# Mutational analysis of a minibinder against tRNA-specific adenosine deaminase

The target is tRNA-specific adenosine deaminase from Mycoplasmatota.

Target sequence: MSQDLDITMKSQENQKKYKFMKAALKEAQKAADKEEVPVGAVVVYQDKIIARAHNMRENKQIFHGHAEFLAMMKAQKKMKSWRLEDCEIYVTMEPCPMCAGAMIQSRIKKVYYGVADKKSGVATSICHLFDLPFNHKVETEGLIMHKESEKILKSFFQKLRER

Starting minibinder sequence: QSAIEIALKLVKIMLNYEDLDDFFKPILKKFLKILKKAKNFSLEEIKEVKKEFEKYFKSIDKDKKDSSYYGHYFFYSLIFELLEIEKKQ

All structures and effects on binding described here are computed predictions, not measurements.

## Gly71 to Ala and Phe74 to Trp

In the binder's fourth helix, Gly71 grazes target Phe69 and Met98, while Phe74 lies against target Phe69, Ala102 and Gln105. The mutant is predicted to bind more tightly than the starting design and becomes the current lead. Ala71 settles against Phe69 and Met98, and Trp74 extends its reach to target Met73 and Gln76. Both plausibly fill spare space, and alanine also favors a helix, but their contributions cannot be separated.

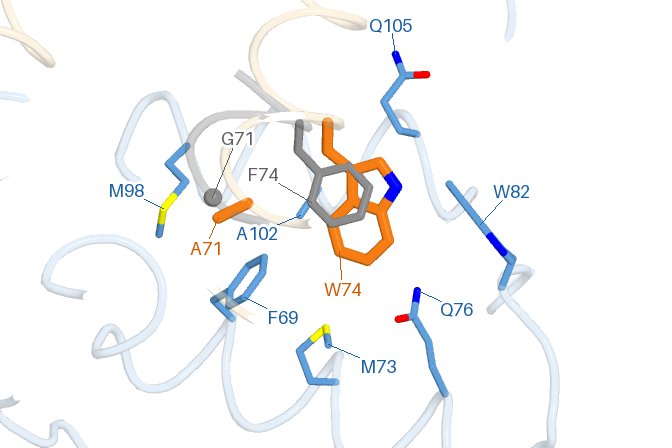
Gly71 to Ala and Phe74 to Trp near target Phe69, Met73, Gln76 and Met98, with old side chains gray, new ones orange and target residues blue. These views use one predicted model apiece and draw its polar contacts as dashes; some don't hold up in repeat predictions, and the text doesn't count them.

## Trp74 to Phe and Ser77 to Met

Trp74 spans the target surface from Phe69 to Gln105, and nearby Ser77 touches Gln105. Against the current lead, the prediction is worse. Phe74 retains only target Ala102 and Gln105, while Met77 finds no new partner. Either the smaller ring or the bulkier residue beside a polar glutamine could be responsible.

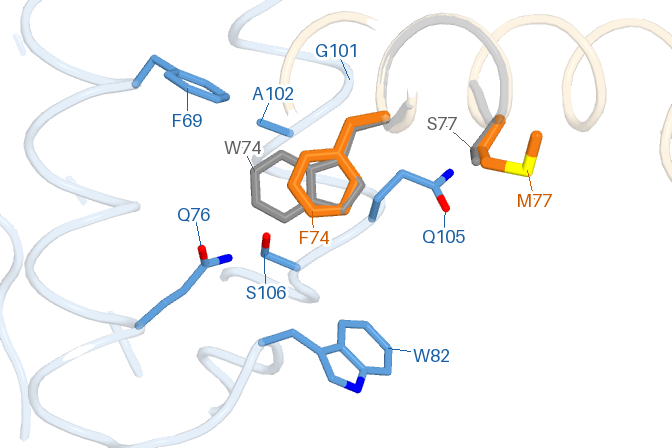
Trp74 to Phe and Ser77 to Met near target Phe69, Gln76, Ala102 and Gln105.

## Phe75 to Asn and Ile85 to Tyr

Further positions on the fourth helix are Phe75, resting on target Pro97, and Ile85, on target Pro133 and Phe134. After these mutations, predicted affinity is much lower. Asn75 hydrogen-bonds to the backbone of target Met98 but leaves Pro97, and Tyr85 loses Phe134. One hydrogen bond probably cannot repay the lost nonpolar packing.

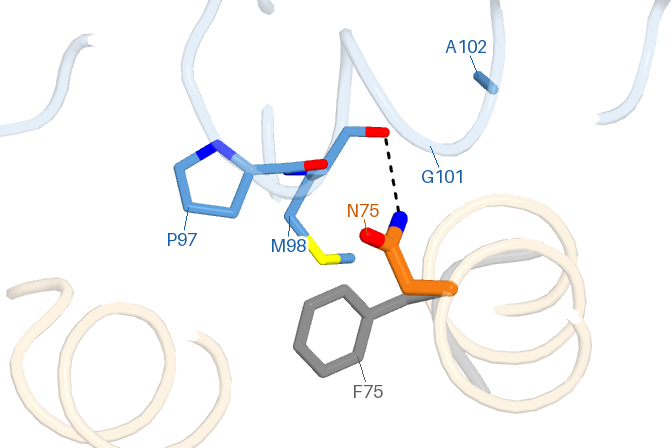
Phe75 to Asn near target Pro97 and Met98.

## Ser67 to Asn and Ser68 to Leu

Binder Ser67 hydrogen-bonds to target His64, which Ser68 only brushes. The modelled complex is about as tight as the current lead's, and the lead is retained. Asn67 trades His64 for target Phe69 and Met73, while Leu68 meets target Phe63 and His64. These gains may merely offset the lost hydrogen bond.

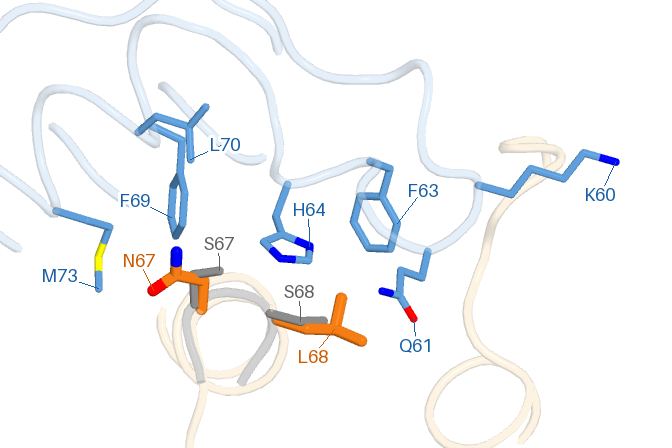
Ser67 to Asn and Ser68 to Leu near target Phe63, His64, Phe69 and Met73.

## Asp19 to Glu and Asp21 to Glu

In a binder loop, Asp19 touches target Ile62, and Asp21 has no stable partner. The comparison predicts rough equivalence with the current lead. Glu19 forms a salt bridge with target Arg57 but also approaches target Glu58, so attraction and repulsion may cancel. Glu21 merely skims target Phe63.

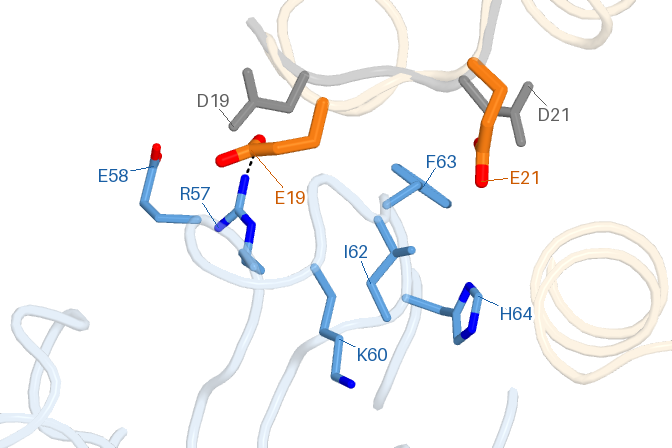
Asp19 to Glu and Asp21 to Glu near target Arg57, Glu58, Ile62 and Phe63.

## Asp19 to Glu and Ser67 to Glu

This mutant alters both Asp19, beside target Ile62, and Ser67, hydrogen-bonded to target His64. Computed affinity is essentially unchanged. Glu19 again sits near the opposite charges of target Arg57 and Glu58, while Glu67 preserves the His64 bond and reaches target Met73. A salt bridge with such mixed surroundings seems to offer little.

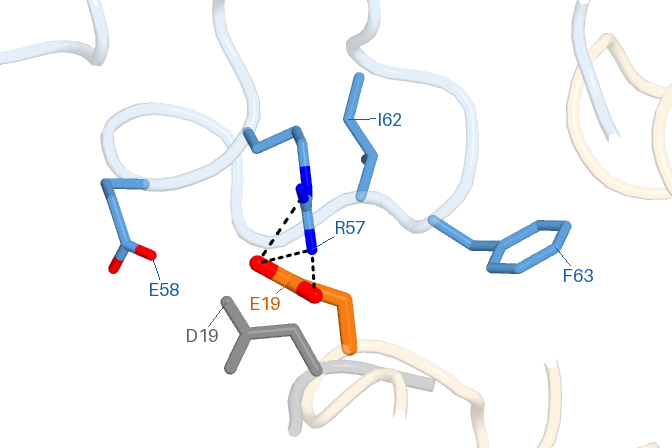
Asp19 to Glu near target Arg57, Glu58 and Ile62.

## Leu82 to Phe and Ile85 to Tyr

Late in the fourth helix, Leu82 contacts target Leu129 and Phe134, and Ile85 contacts target Pro133 and Phe134. The mutant is expected to bind less tightly than the current lead. Phe82 shifts from Leu129 toward target Leu132 and Pro133, and Tyr85 again loses Phe134. Branched aliphatic side chains may fit this patch better than rigid rings.

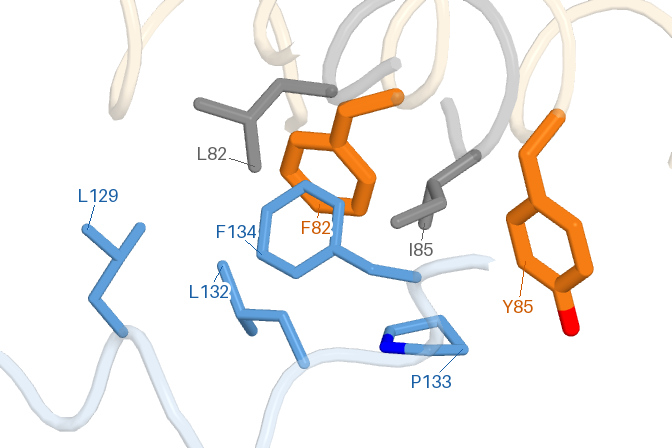
Leu82 to Phe and Ile85 to Tyr near target Leu129, Leu132, Pro133 and Phe134.

## Leu20 to Phe and Ala71 to Val

Binder loop residue Leu20 lies on target Phe63, and Ala71 nestles against target Phe69 and Met98. The predicted result falls below the current lead. Phe20 keeps the same partner, and Val71 adds target His64, so their contacts offer no direct explanation. Valine's branch may crowd the site, and it suits a helix less well than alanine.

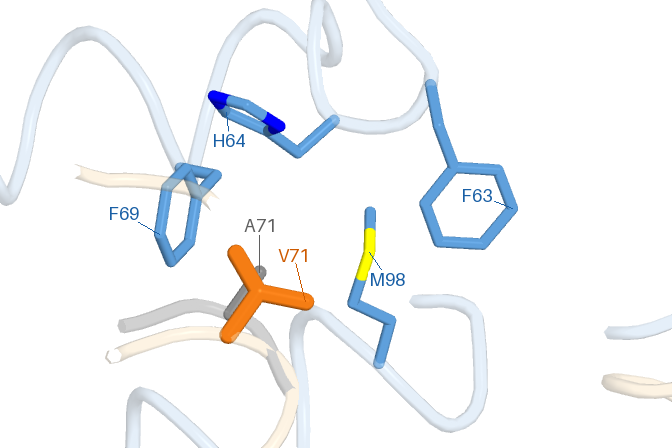
Ala71 to Val near target His64, Phe69 and Met98.

## Leu8 to Ile and Leu78 to Thr

Leu8, in the binder's first helix, has no lasting target contact, whereas Leu78 touches target Gly101, Leu129 and Phe134. After these mutations, predicted affinity is higher, and the mutant becomes the current lead. Thr78 gives up Leu129 but keeps the other partners, adding hydrogen bonds to the Gly101 backbone and to target Gln105. Its hydroxyl and methyl groups appear suited to this boundary between polar and nonpolar surface. Ile8 stays off the interface, although an indirect contribution cannot be excluded.

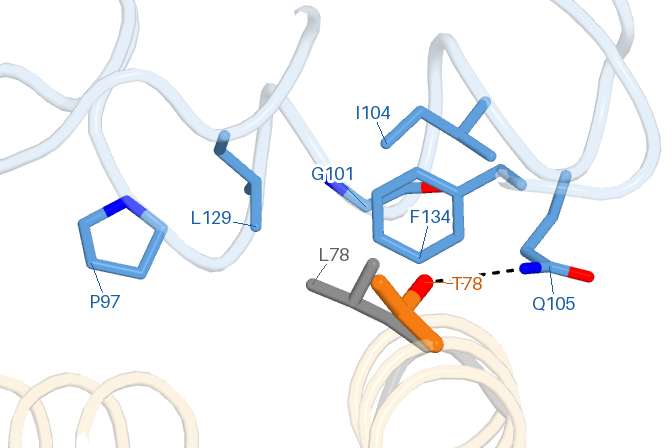
Leu78 to Thr near target Gly101, Gln105, Leu129 and Phe134.

## Ser77 to Met and Leu83 to Phe

Binder Ser77 sits against target Gln105, while Leu83 makes no steady contact. The modelled complex is weaker than that of the current lead. Met77 hardly reaches Gln105, Phe83 remains unengaged, and binder Trp74 loses target Met73. Both mutants carrying Met77 fare worse, suggesting that serine is the better fit, although neither isolates it.

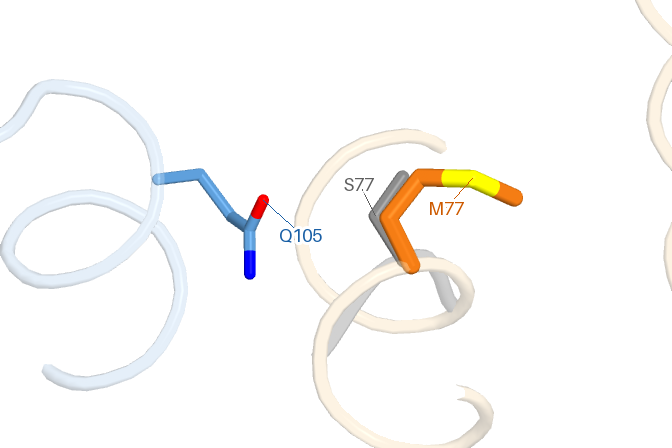
Ser77 to Met beside target Gln105.

## Ala71 to Thr and Phe75 to Trp

Ala71 and Phe75, a helical turn apart, share target Met98 and also touch target Phe69 and Pro97, respectively. Relative to the current lead, the prediction is less favorable. Thr71 loses Met98, Trp75 gains no partner, and binder Ile13 parts from target Pro97 and Ser120. The added bulk may disturb the seating of both binder helices.

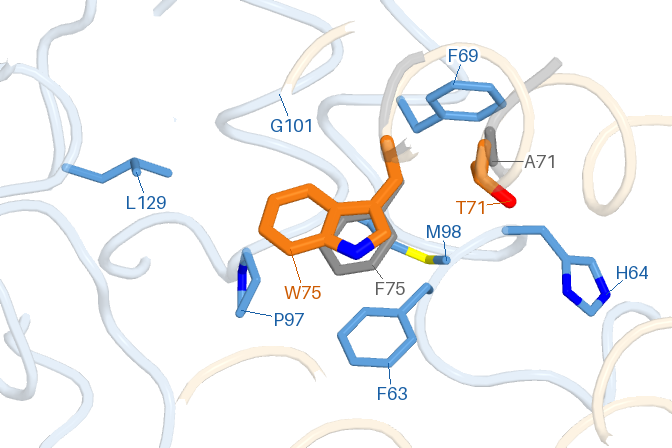
Ala71 to Thr and Phe75 to Trp near target Phe69, Pro97 and Met98.

## Ile6 to Val and Ser67 to Met

Binder Ile6 contacts target Leu132, and in the current lead Ser67 only skirts target Phe69 and Met73. Expected affinity stays about the same. Val6 keeps Leu132, while Met67 lies across target Phe69, Leu70 and Met73. Extra packing at the binder's position 67 again brings no evident advantage, perhaps because it is peripheral.

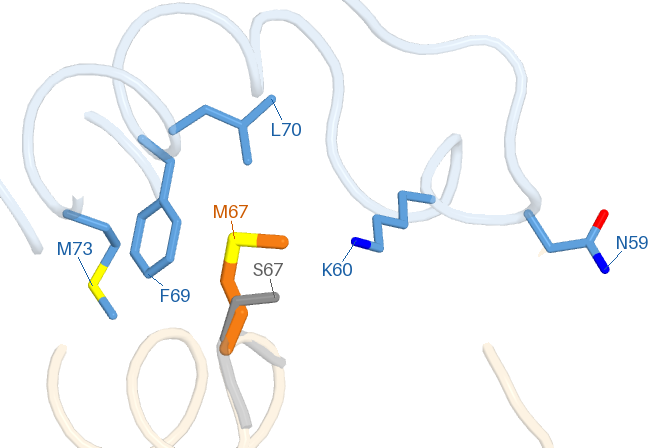
Ser67 to Met near target Phe69, Leu70 and Met73.

## Lys9 to Phe and Ala71 to Phe

Binder Lys9 lies along target Ile126 and hydrogen-bonds to its backbone, while Ala71 faces target Phe69 and Met98. The mutant is predicted to bind far less tightly than the current lead. Phe9 keeps the packing but cannot form the hydrogen bond. Phe71 additionally meets target Phe63, His64 and Cys99, yet these contacts may signify crowding, consistent with the valine and threonine mutants.

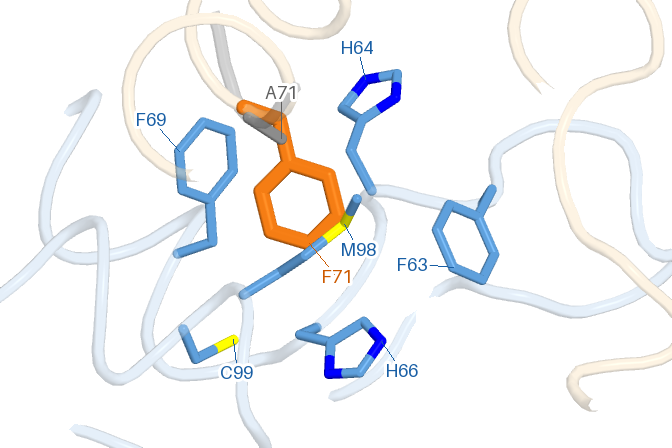
Ala71 to Phe among target Phe63, His64, Phe69, Met98 and Cys99.

## Ile13 to Phe and Asp19 to Ile

Ile13, in the first helix, touches target Pro97, Ser120 and Ile126, and Asp19 now brushes target Lys60 and Gln61. The prediction is on a par with the current lead. Phe13 holds Pro97 and Ser120 but loses Ile126, while Ile19 rests on Gln61. The binder's position 13 seems to tolerate a ring, and position 19 appears not to need a charge.

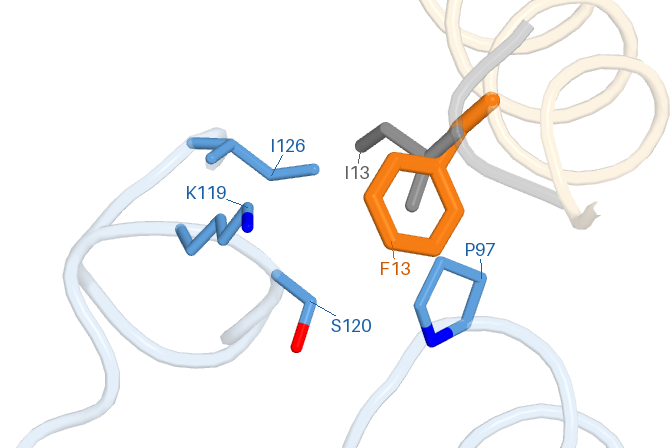
Ile13 to Phe near target Pro97, Ser120 and Ile126.

## Ser67 to Met and Trp74 to Phe

Binder Ser67 lightly touches target Phe69 and Met73, both of which Trp74 covers along with Gln76, Ala102 and Gln105. Computed affinity is about equal to the current lead's. Phe74 relinquishes Met73 and Gln76, while Met67 packs against Phe69, Leu70 and Met73. Either methionine compensates or tryptophan's extra reach is dispensable; the latter would further implicate Met77 in the earlier Phe74 mutant.

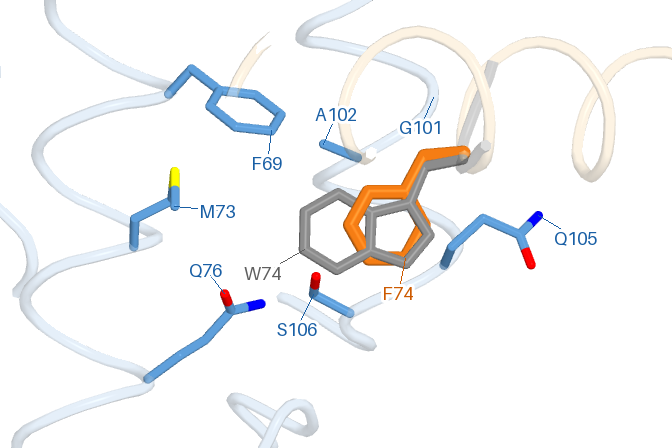
Trp74 to Phe near target Phe69, Met73, Gln76, Ala102 and Gln105.

## Leu10 to Glu and His72 to Ile

Leu10, in the first helix, contacts target Pro97 and Leu129, and binder His72 contacts target Met98. The modelled complex is much weaker than the current lead's. Glu10 loses Leu129, Ile72 moves to target Phe63, and binder Lys9 and Ile13 shed packing contacts. A carboxylate on this nonpolar surface is probably costly to bury and may displace the helix, although Ile72 could contribute.

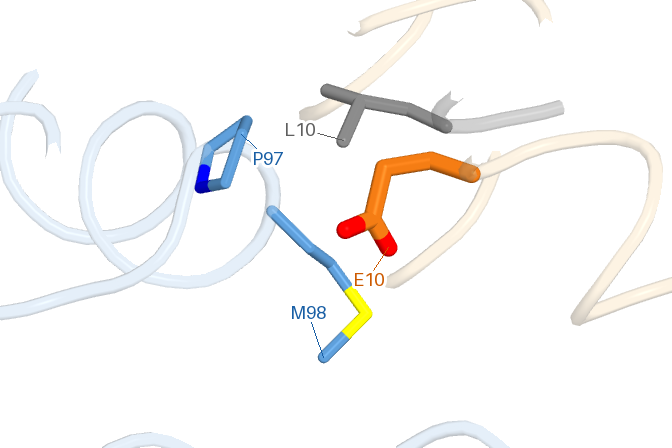
Leu10 to Glu near target Pro97 and Met98, with the old binder superimposed on the new pose.

## Tyr17 to Phe and Tyr70 to Thr

Binder loop residue Tyr17 loosely borders target Phe63, Cys96, Pro97 and Ser120, and Tyr70 grazes target Phe69 and Met73. Against the current lead, the prediction shows little difference. Phe17 closes on Phe63 and Cys96, Thr70 remains marginal, and binder His72 and Phe75 lose target Met98. Gains and losses may balance, with neither tyrosine appearing essential.

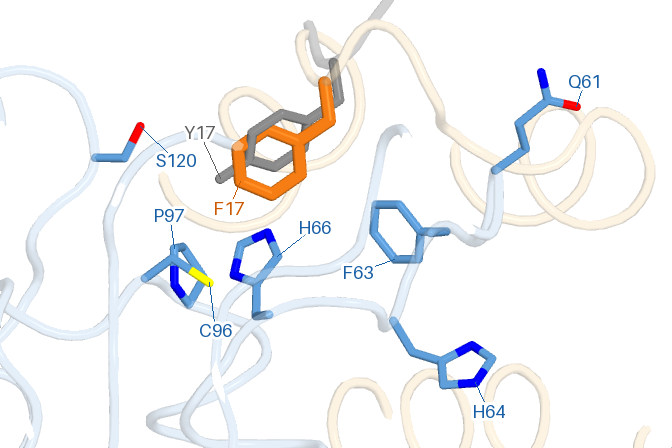
Tyr17 to Phe near target Phe63, Cys96, Pro97 and Ser120.

## The final design

The best design overall carries Leu8 to Ile, Gly71 to Ala, Phe74 to Trp and Leu78 to Thr. It is predicted to bind more tightly than the starting design, and its interface is modelled with confidence.

Final sequence: QSAIEIAIKLVKIMLNYEDLDDFFKPILKKFLKILKKAKNFSLEEIKEVKKEFEKYFKSIDKDKKDSSYYAHYWFYSTIFELLEIEKKQ

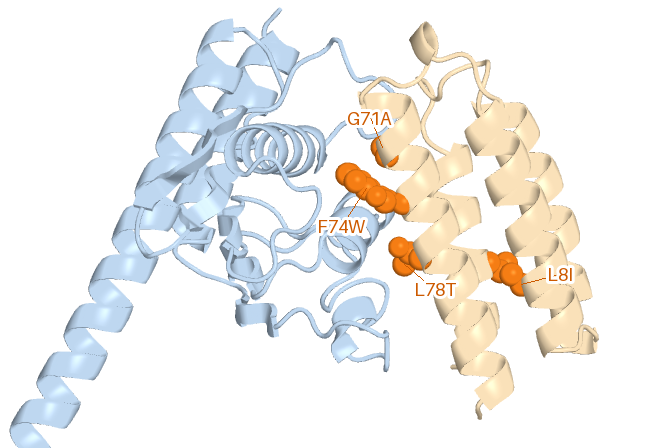
The final complex, with the target pale blue, the binder pale orange and side chains that differ from the start as orange spheres.

## What the target asks of a binder

The predictions favor a largely nonpolar interface carried by the binder's first and fourth helices, though paired mutations make individual preferences provisional. On the fourth helix, they favor alanine at 71 against target Phe69 and Met98, an aromatic residue at 74 over target Ala102 and Gln105, and phenylalanine at 75 on target Pro97. Serine at 77 and a hydrogen-bonding threonine at 78 suit target Gln105, which binder Glu81 also engages, together with target Asn135. Binder Leu82 and Ile85 cover target Phe134. On the first helix, Lys9 bonds to the backbone of target Ile126, while Leu10 and Ile13 provide hydrophobic cover for target Pro97.

The predictions disfavor anything larger than alanine at binder position 71, methionine at 77, asparagine or tryptophan at 75, rings at 9, 82 and 85, and an acidic residue at 10. Mutations at 17, 19, 21, 67, 68 and 70 bring little net change. Close fit and well-placed hydrogen bonds appear to matter more to this target than added bulk.